# Reading the interface between a minibinder and an acyl-CoA thioesterase

The starting design is a 71-residue minibinder that lays its first strand alongside a strand of its target, a YbgC/FadM family acyl-CoA thioesterase from Alphaproteobacteria. Its helix covers a largely hydrophobic patch next to this pairing, and one of its loops meets a target loop.

Target sequence: MTTRSDFTYFHTVRVRWSEVDPQGIVFNPNYFVYVDLALTEYFRELGYGGSAFEQDGIEFFTVNANCDYRSPARFDEEIEIGFRAARFGNSSMTYAFAMFRGDTLLTEGSMTYVCADMATRRPAPVPAHFIARITEFEKTPPVRPQAA

Starting design: GDRPPRRGMKVGRIVINFRLLPDPDRPERISRSELTVIADYPDGATRRLVTLAPAAPDALLNAGRAAARLH

Structure prediction before any mutation:
Amino acid sequence: MTTRSDFTYFHTVRVRWSEVDPQGIVFNPNYFVYVDLALTEYFRELGYGGSAFEQDGIEFFTVNANCDYRSPARFDEEIEIGFRAARFGNSSMTYAFAMFRGDTLLTEGSMTYVCADMATRRPAPVPAHFIARITEFEKTPPVRPQAA
Amino acid sequence: GDRPPRRGMKVGRIVINFRLLPDPDRPERISRSELTVIADYPDGATRRLVTLAPAAPDALLNAGRAAARLH
């Protein structure tokens, strides 16, 4: 079972009125907005501002996202979003996330991205300096591909 | 907190997939994606949407809007 101790990094959001349905419960697709915010702040915490790999000539694209909904978040609650790099392929990155209200697990899921050359938009390797930074940062290092 | 949404659906899981597609005029470049959204409901129902979307770093926000149409 996913717990808070699985994560090194957390980002906190307060549920806004625009994010909830008439019963005051977060509309389920809006949890992906929260995940996107956590990704952005995770990169910033690591020293990679909003333009991530721009100096490498690399961008990345979402190829998969999934979210399991266990318990709703409500208007004006603070939720903590745990976010970690879980796996690196050659050009792919998979992040795990979970959202908590106190000790209550609300949602969990993963995000997968593919790195691409900004000029050609063909798959490109995950930058080695980023892998090194993540490995230093995470208490549980991401799974990496087998050596070829 | 077991109040149903105004549309009456409680979603158990959402999966979003992007299949990256080449630009029609520049086939070596990715410019579009085929977006598939699958929503699984606690009662066992499943709903699916397939559409085209731009290939962009912020594609997840667009996918969220597409998922909203399933309810």

Binder G12, I14, I16 and F18 form backbone hydrogen bonds with target Y69, C67, A65 and V63, respectively. The helix rests against target F27, P29, F32 and V33, while binder I30 reaches target R121.

All structures and binding changes here are computational predictions, not experimental observations. Each mutant carries binder mutations made on the current lead, the best design so far.

## The paired strand and its neighboring loops

Problem 1. Binder R13 lies against target D68 and forms a salt bridge with it. Could R13→W give the binder a tighter predicted hold?

Solution. No, the predicted hold is far looser, and the starting design remains the current lead. The mutant cannot be placed reliably on the target. A likely cause is that bulky, neutral tryptophan cannot replace the charge pairing.

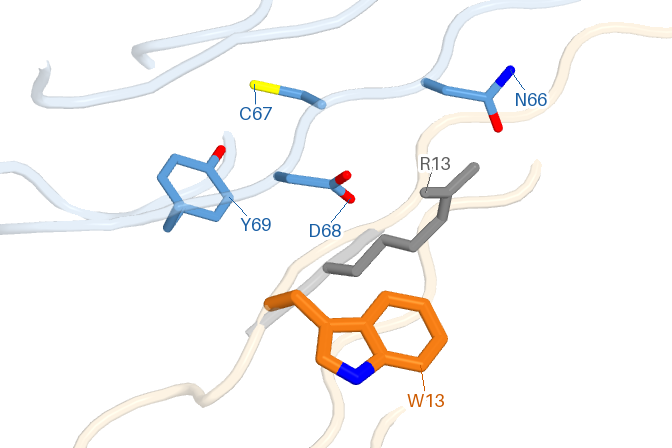
R13→W near target N66, C67, D68 and Y69, with the old side chain gray, the new one orange and target residues blue. The close-ups each come from a single predicted structure, whose polar contacts are dashed; the discussion ignores those that don't recur across predictions.

Problem 2. Binder R13 pairs with target D68, while I16 touches target F32. How is modelled binding affected by R13→W/I16→E?

Solution. Very negatively, again with no dependable pose, so the mutant is dropped. Glutamate probably suits an aromatic neighbor poorly, but R13→W is so damaging alone that the second mutation cannot be judged.

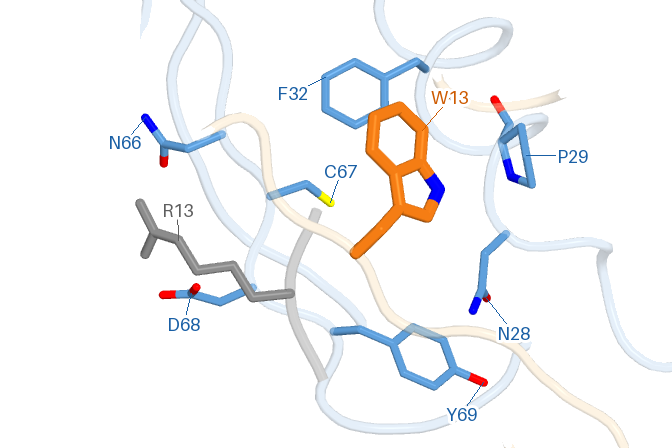
R13→W, with target N28, P29, F32 and N66 through Y69.

Problem 3. Binder V11 touches target N28 and Y69, and V15 touches target N66. Tighter or looser predicted binding after V11→P/V15→N?

Solution. Far tighter in the model, and this becomes the current lead. The binder shifts, the P11 backbone hydrogen-bonds to target N28, and N15 bonds to target N64 while still touching N66. Binder K10 also gains a salt bridge with target D21. Proline may steady the loop and asparagine may suit its polar neighbors, but their contributions cannot be separated.

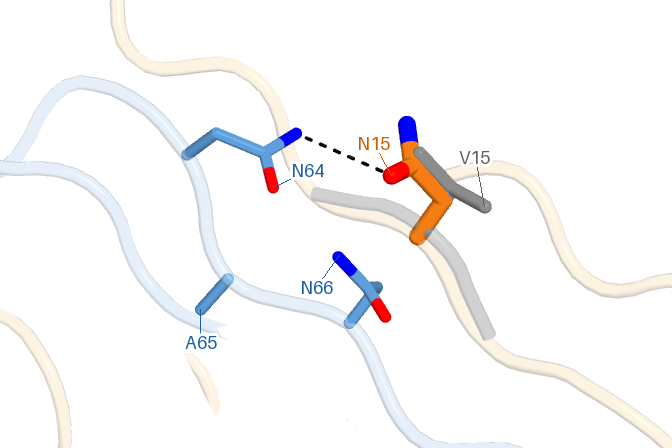
V15→N beside target N64, A65 and N66.

Problem 4. Binder I14 sits against target F32 and Y69, and L20 against target F61 and V63. Could I14→Y/L20→W tighten the computed hold?

Solution. No, the computed hold is much looser, and the current lead stays. Y14 loses target F32, and W20 loses target V63, although it hydrogen-bonds to the target T62 backbone. The binder moves and its K10 salt bridge breaks, suggesting that one or both rings fit poorly.

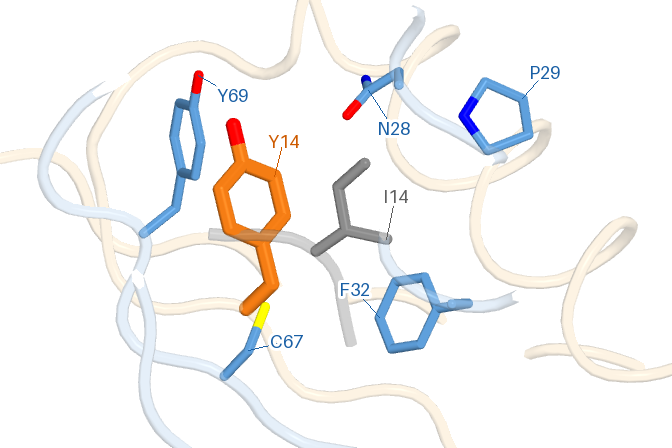
I14→Y among target N28, P29, F32, C67 and Y69.

Problem 5. Binder N15 hydrogen-bonds to target N64, whereas E28 only grazes target T120 and R121. How does N15→R/E28→S affect predicted binding?

Solution. Very negatively, and neither mutation is kept. No trustworthy pose emerges. Replacing a short hydrogen-bonding side chain with a long, charged one is the more obvious suspect, though the loop mutation may contribute.

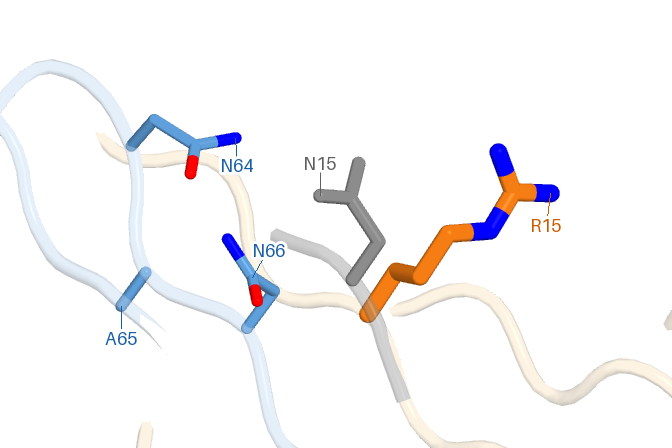
N15→R, overlaid on the earlier design's pose, beside target N64, A65 and N66.

Problem 6. Binder S31, on the second strand, has no consistent target contact. Tighter or looser modelled binding after S31→M?

Solution. Neither, really, so serine stays. M31 reaches target R121, but touching a flexible, probably exposed side chain may be worth little.

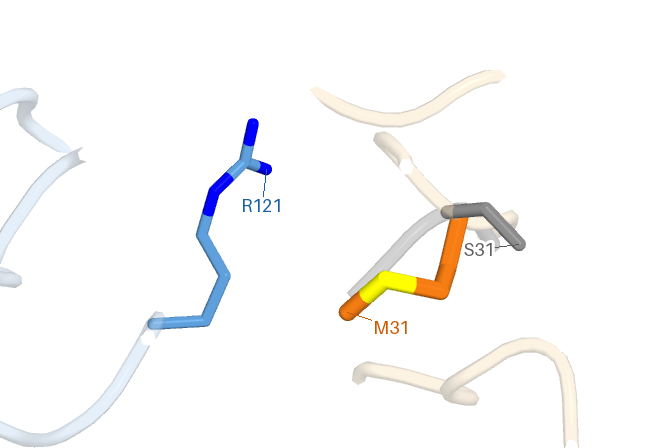
S31→M near target R121.

Problem 7. Binder R13 touches target N66 and pairs with D68, while I14 meets target F32 and Y69. Could R13→N/I14→F strengthen the predicted hold?

Solution. No, it is predicted to loosen, and the mutant is set aside. N13 hydrogen-bonds to target D68 and the C67 backbone, and F14 adds target P29. These gains may not repay the lost salt bridge and the packing lost elsewhere, including binder L60 against target L39.

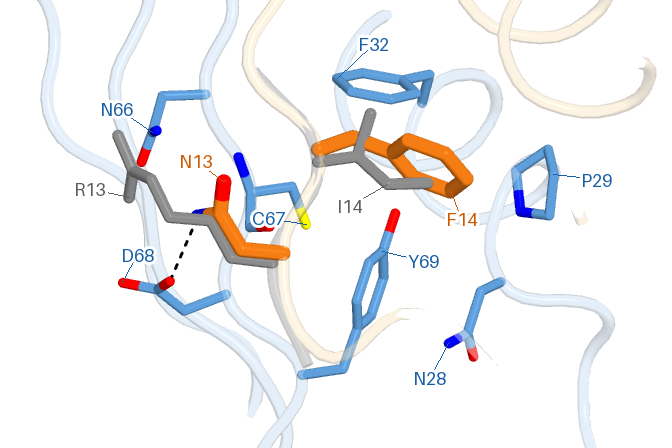
R13→N/I14→F with target P29, F32, D68 and Y69.

Problem 8. Binder E28 skims target T120 and R121. How is computed binding affected by E28→F?

Solution. Negatively, so glutamate stays. The ring makes no closer contact, and binder L60 loses target L39. The local contacts do not explain the decline, although an exposed loop may prefer a polar residue.

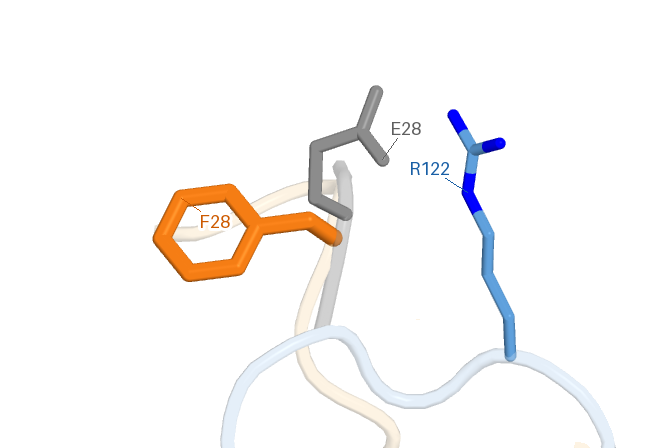
E28→F near target R122.

## The hydrophobic patch and the loop facing target R121

Problem 9. Binder G64, in the helix, lightly brushes target P29 and F32. Tighter or looser predicted binding after G64→A?

Solution. Tighter, by prediction, and this mutant becomes the current lead. A64 brushes the same residues and target V33, so contacts explain little. Alanine favors a helix more than glycine does, and may steady this one while filling a little space.

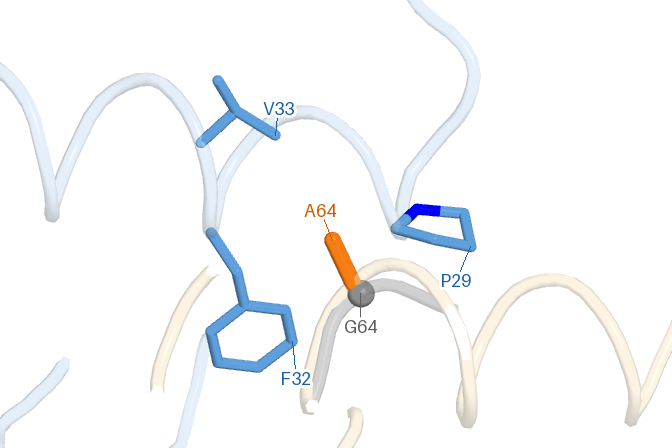
G64→A facing target P29, F32 and V33.

Problem 10. Binder I14 now touches target P29, F32 and Y69, and F18 spans target T62, V63 and N64. Could I14→V/F18→A tighten the modelled hold?

Solution. No, the modelled hold is looser, and the current lead stands. Both positions keep their backbone bonds, but V14 loses target P29 and A18 touches only target V63. The smaller side chains probably bury too little surface.

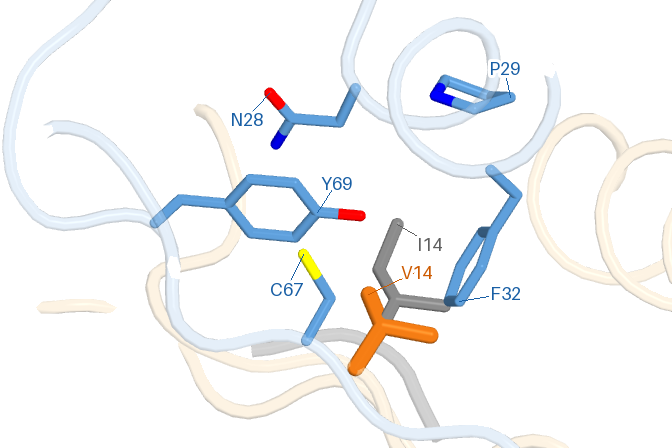
I14→V among target N28, P29, F32, C67 and Y69.

Problem 11. Binder R29 scarcely meets target R121, while I30 rests on target F61 and R121. What does R29→D/I30→L do to predicted binding?

Solution. It is predicted to weaken greatly, and the mutant is discarded. An acid near arginine looks attractive, but there is no reliable pose to inspect. Altered loop shape or leucine's different branching could be responsible.

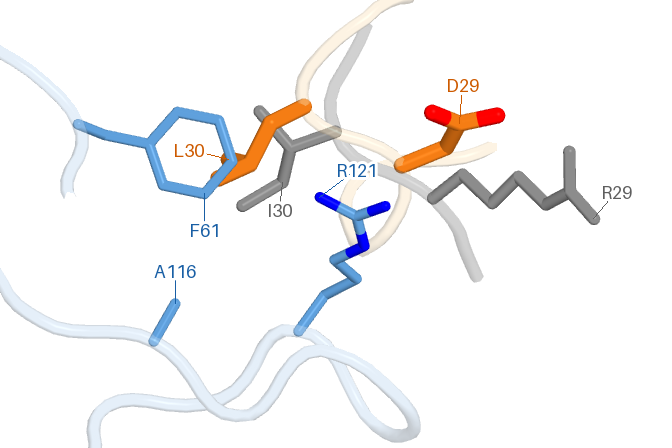
R29→D/I30→L, overlaid on the earlier design's pose, with target F61, A116 and R121.

Problem 12. Binder I14 nestles among target P29, F32 and Y69. Tighter or looser computed binding after I14→N?

Solution. Far looser in the calculation, with no well-defined placement, so isoleucine stays. Asparagine is similar in size, which suggests that the trouble is burying a polar amide among nonpolar rings.

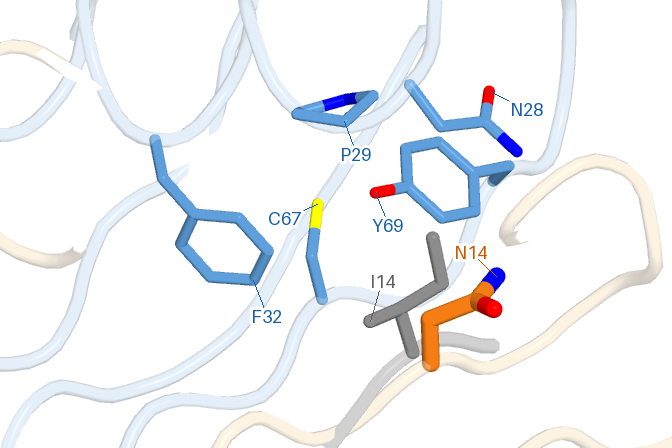
I14→N among target N28, P29, F32, C67 and Y69.

Problem 13. Binder R29 has only a glancing contact with target R121, and A67 sits on target P29. Could R29→E/A67→L give a tighter predicted hold?

Solution. No, a looser one is predicted, and neither mutation carries forward. E29 still hardly engages target R121, while L67 adds target F32 and binder A68 loses target P29. Leucine may crowd the helix face, but the charge reversal could also be at fault.

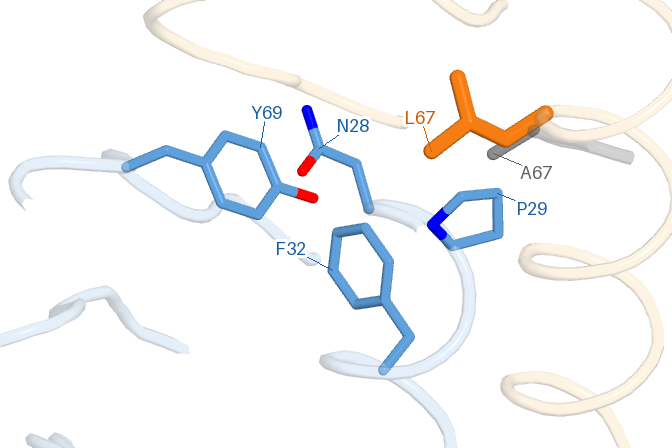
A67→L near target N28, P29, F32 and Y69.

Problem 14. Binder E28 lies at the fringe of target T120 and R121. How is modelled binding affected by E28→D?

Solution. It isn't, really, and the current lead is unchanged. D28 just grazes target R121. With the charge preserved, side-chain length seems unimportant here.

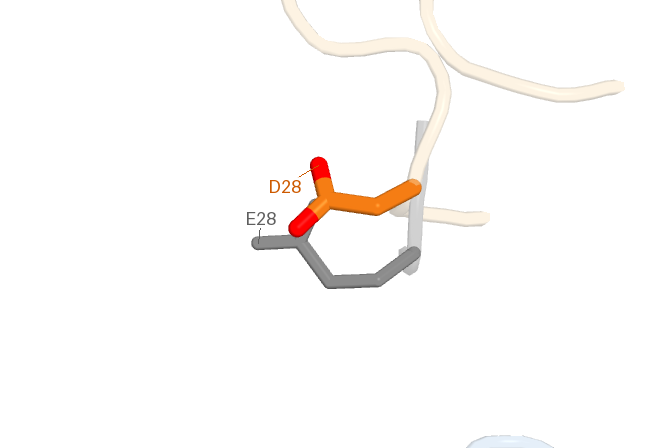
E28→D, with no target residue close enough to draw.

Problem 15. The binder P11 backbone bonds to target N28, and I30 leans on target F61 and R121. Tighter or looser predicted binding after P11→N/I30→N?

Solution. Looser, the model says, so both are dropped. The new residues make backbone hydrogen bonds to target Y69 and R121, respectively, but position 30 loses its packing and binder K10 loses its salt bridge. The new bonds apparently do not compensate.

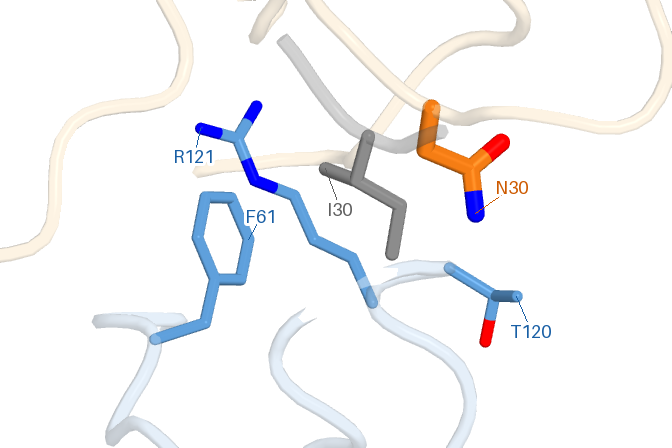
I30→N beside target F61, T120 and R121.

## The strand center, helix end and flanking loops

Problem 16. Binder I16 touches target F32, and the terminal H71 touches target F27. Could I16→V/H71→L tighten the computed hold?

Solution. Yes, the computed hold is tighter, making this the current lead. V16 keeps its backbone bonds and its contact with target F32, while L71 covers target P29 as well as F27. Binder I30 gains a backbone bond to target R121, and P11 loses its bond to target N28. Broader nonpolar contact from leucine is a plausible reason, but neither mutation is tested alone.

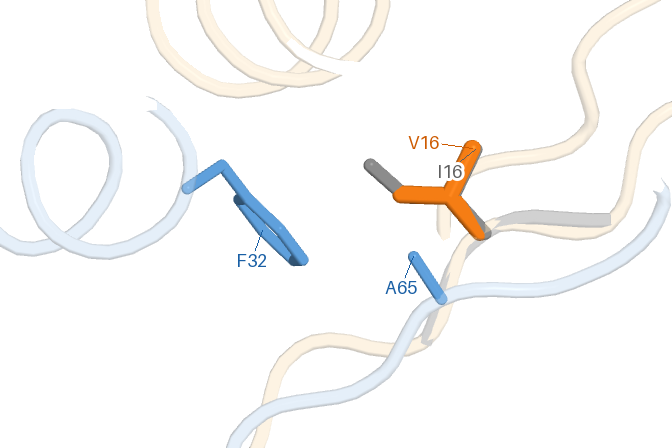
I16→V beside target F32 and A65.

Problem 17. Binder A68 rests against target F27 and P29. How is predicted binding affected by A68→R?

Solution. Hardly at all, so alanine stays. R68 keeps those contacts and hydrogen-bonds to target N30, while binder A56 loses target F61. The cost of ordering a long side chain may offset the added bond.

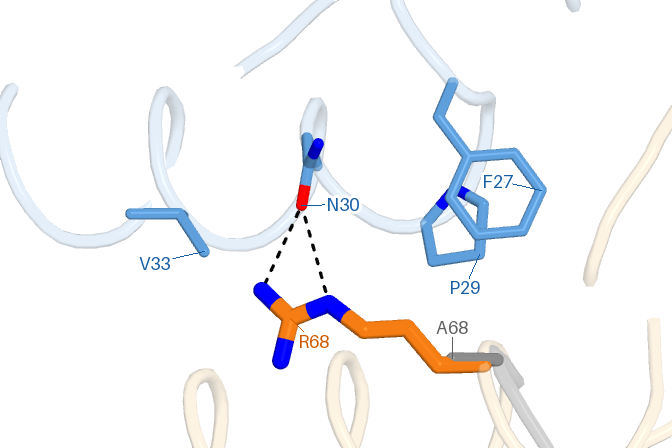
A68→R near target F27, P29, N30 and V33.

Problem 18. Binder K10 forms a salt bridge with target D21, hydrogen-bonds to Q23 and touches I25. Binder I30 lies against target F61 and R121. Tighter or looser modelled binding after K10→P/I30→A?

Solution. Looser in the model, and the current lead stays. P10 gives up all of lysine's contacts and merely brushes target N28, while A30 keeps target R121 but loses F61. Either loss could account for the decline.

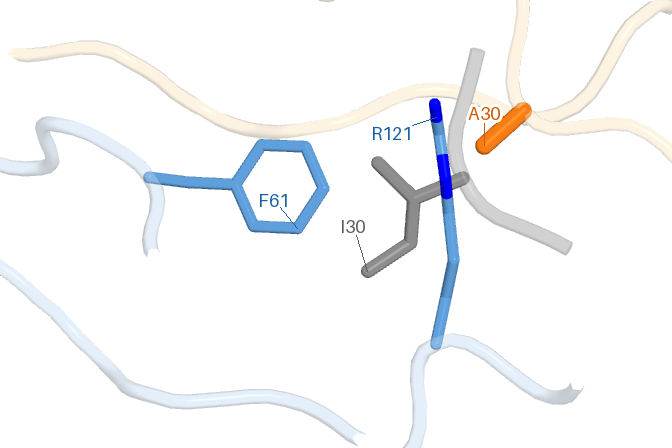
I30→A beside target F61 and R121.

## The whole interface

The best design overall is the mutant from Problem 16, which carries V11→P/V15→N/I16→V/G64→A/H71→L. It is predicted to bind far better than the start, with a confidently modelled interface.

Final design: GDRPPRRGMKPGRINVNFRLLPDPDRPERISRSELTVIADYPDGATRRLVTLAPAAPDALLNAARAAARLL

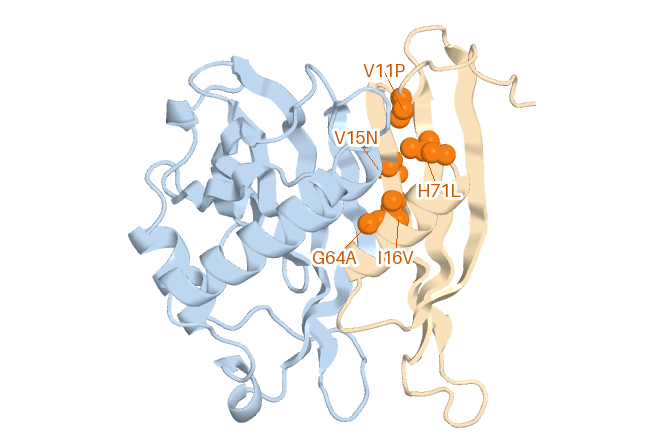
The final complex, with the target pale blue, the binder pale orange and side chains that differ from the start as orange spheres.

The predictions favor a binder strand paired with target V63 through Y69, with distinct nonpolar and polar faces. On one face, binder I14 and V16 meet target F32, while F18 and L20 cover target F61 through V63. On the other, binder R13 supplies a positive charge for target D68, and N15 a short amide for target N64.

Around the strand, they favor binder K10 reaching target D21, with proline next to it, and hydrophobic I30 between target F61 and R121. Along the helix, they favor alanine over glycine at binder position 64, with small A67 and nonpolar L71 over the patch formed by target F27 and P29.

They disfavor tryptophan at binder position 13, asparagine at 14 and phenylalanine at 28. Paired mutations also caution, less conclusively, against resizing the side chains at 14, 18 and 20, putting an acid at 29, or replacing I30. Extra contacts at the rim, as from positions 31 and 68, bring no clear predicted gain.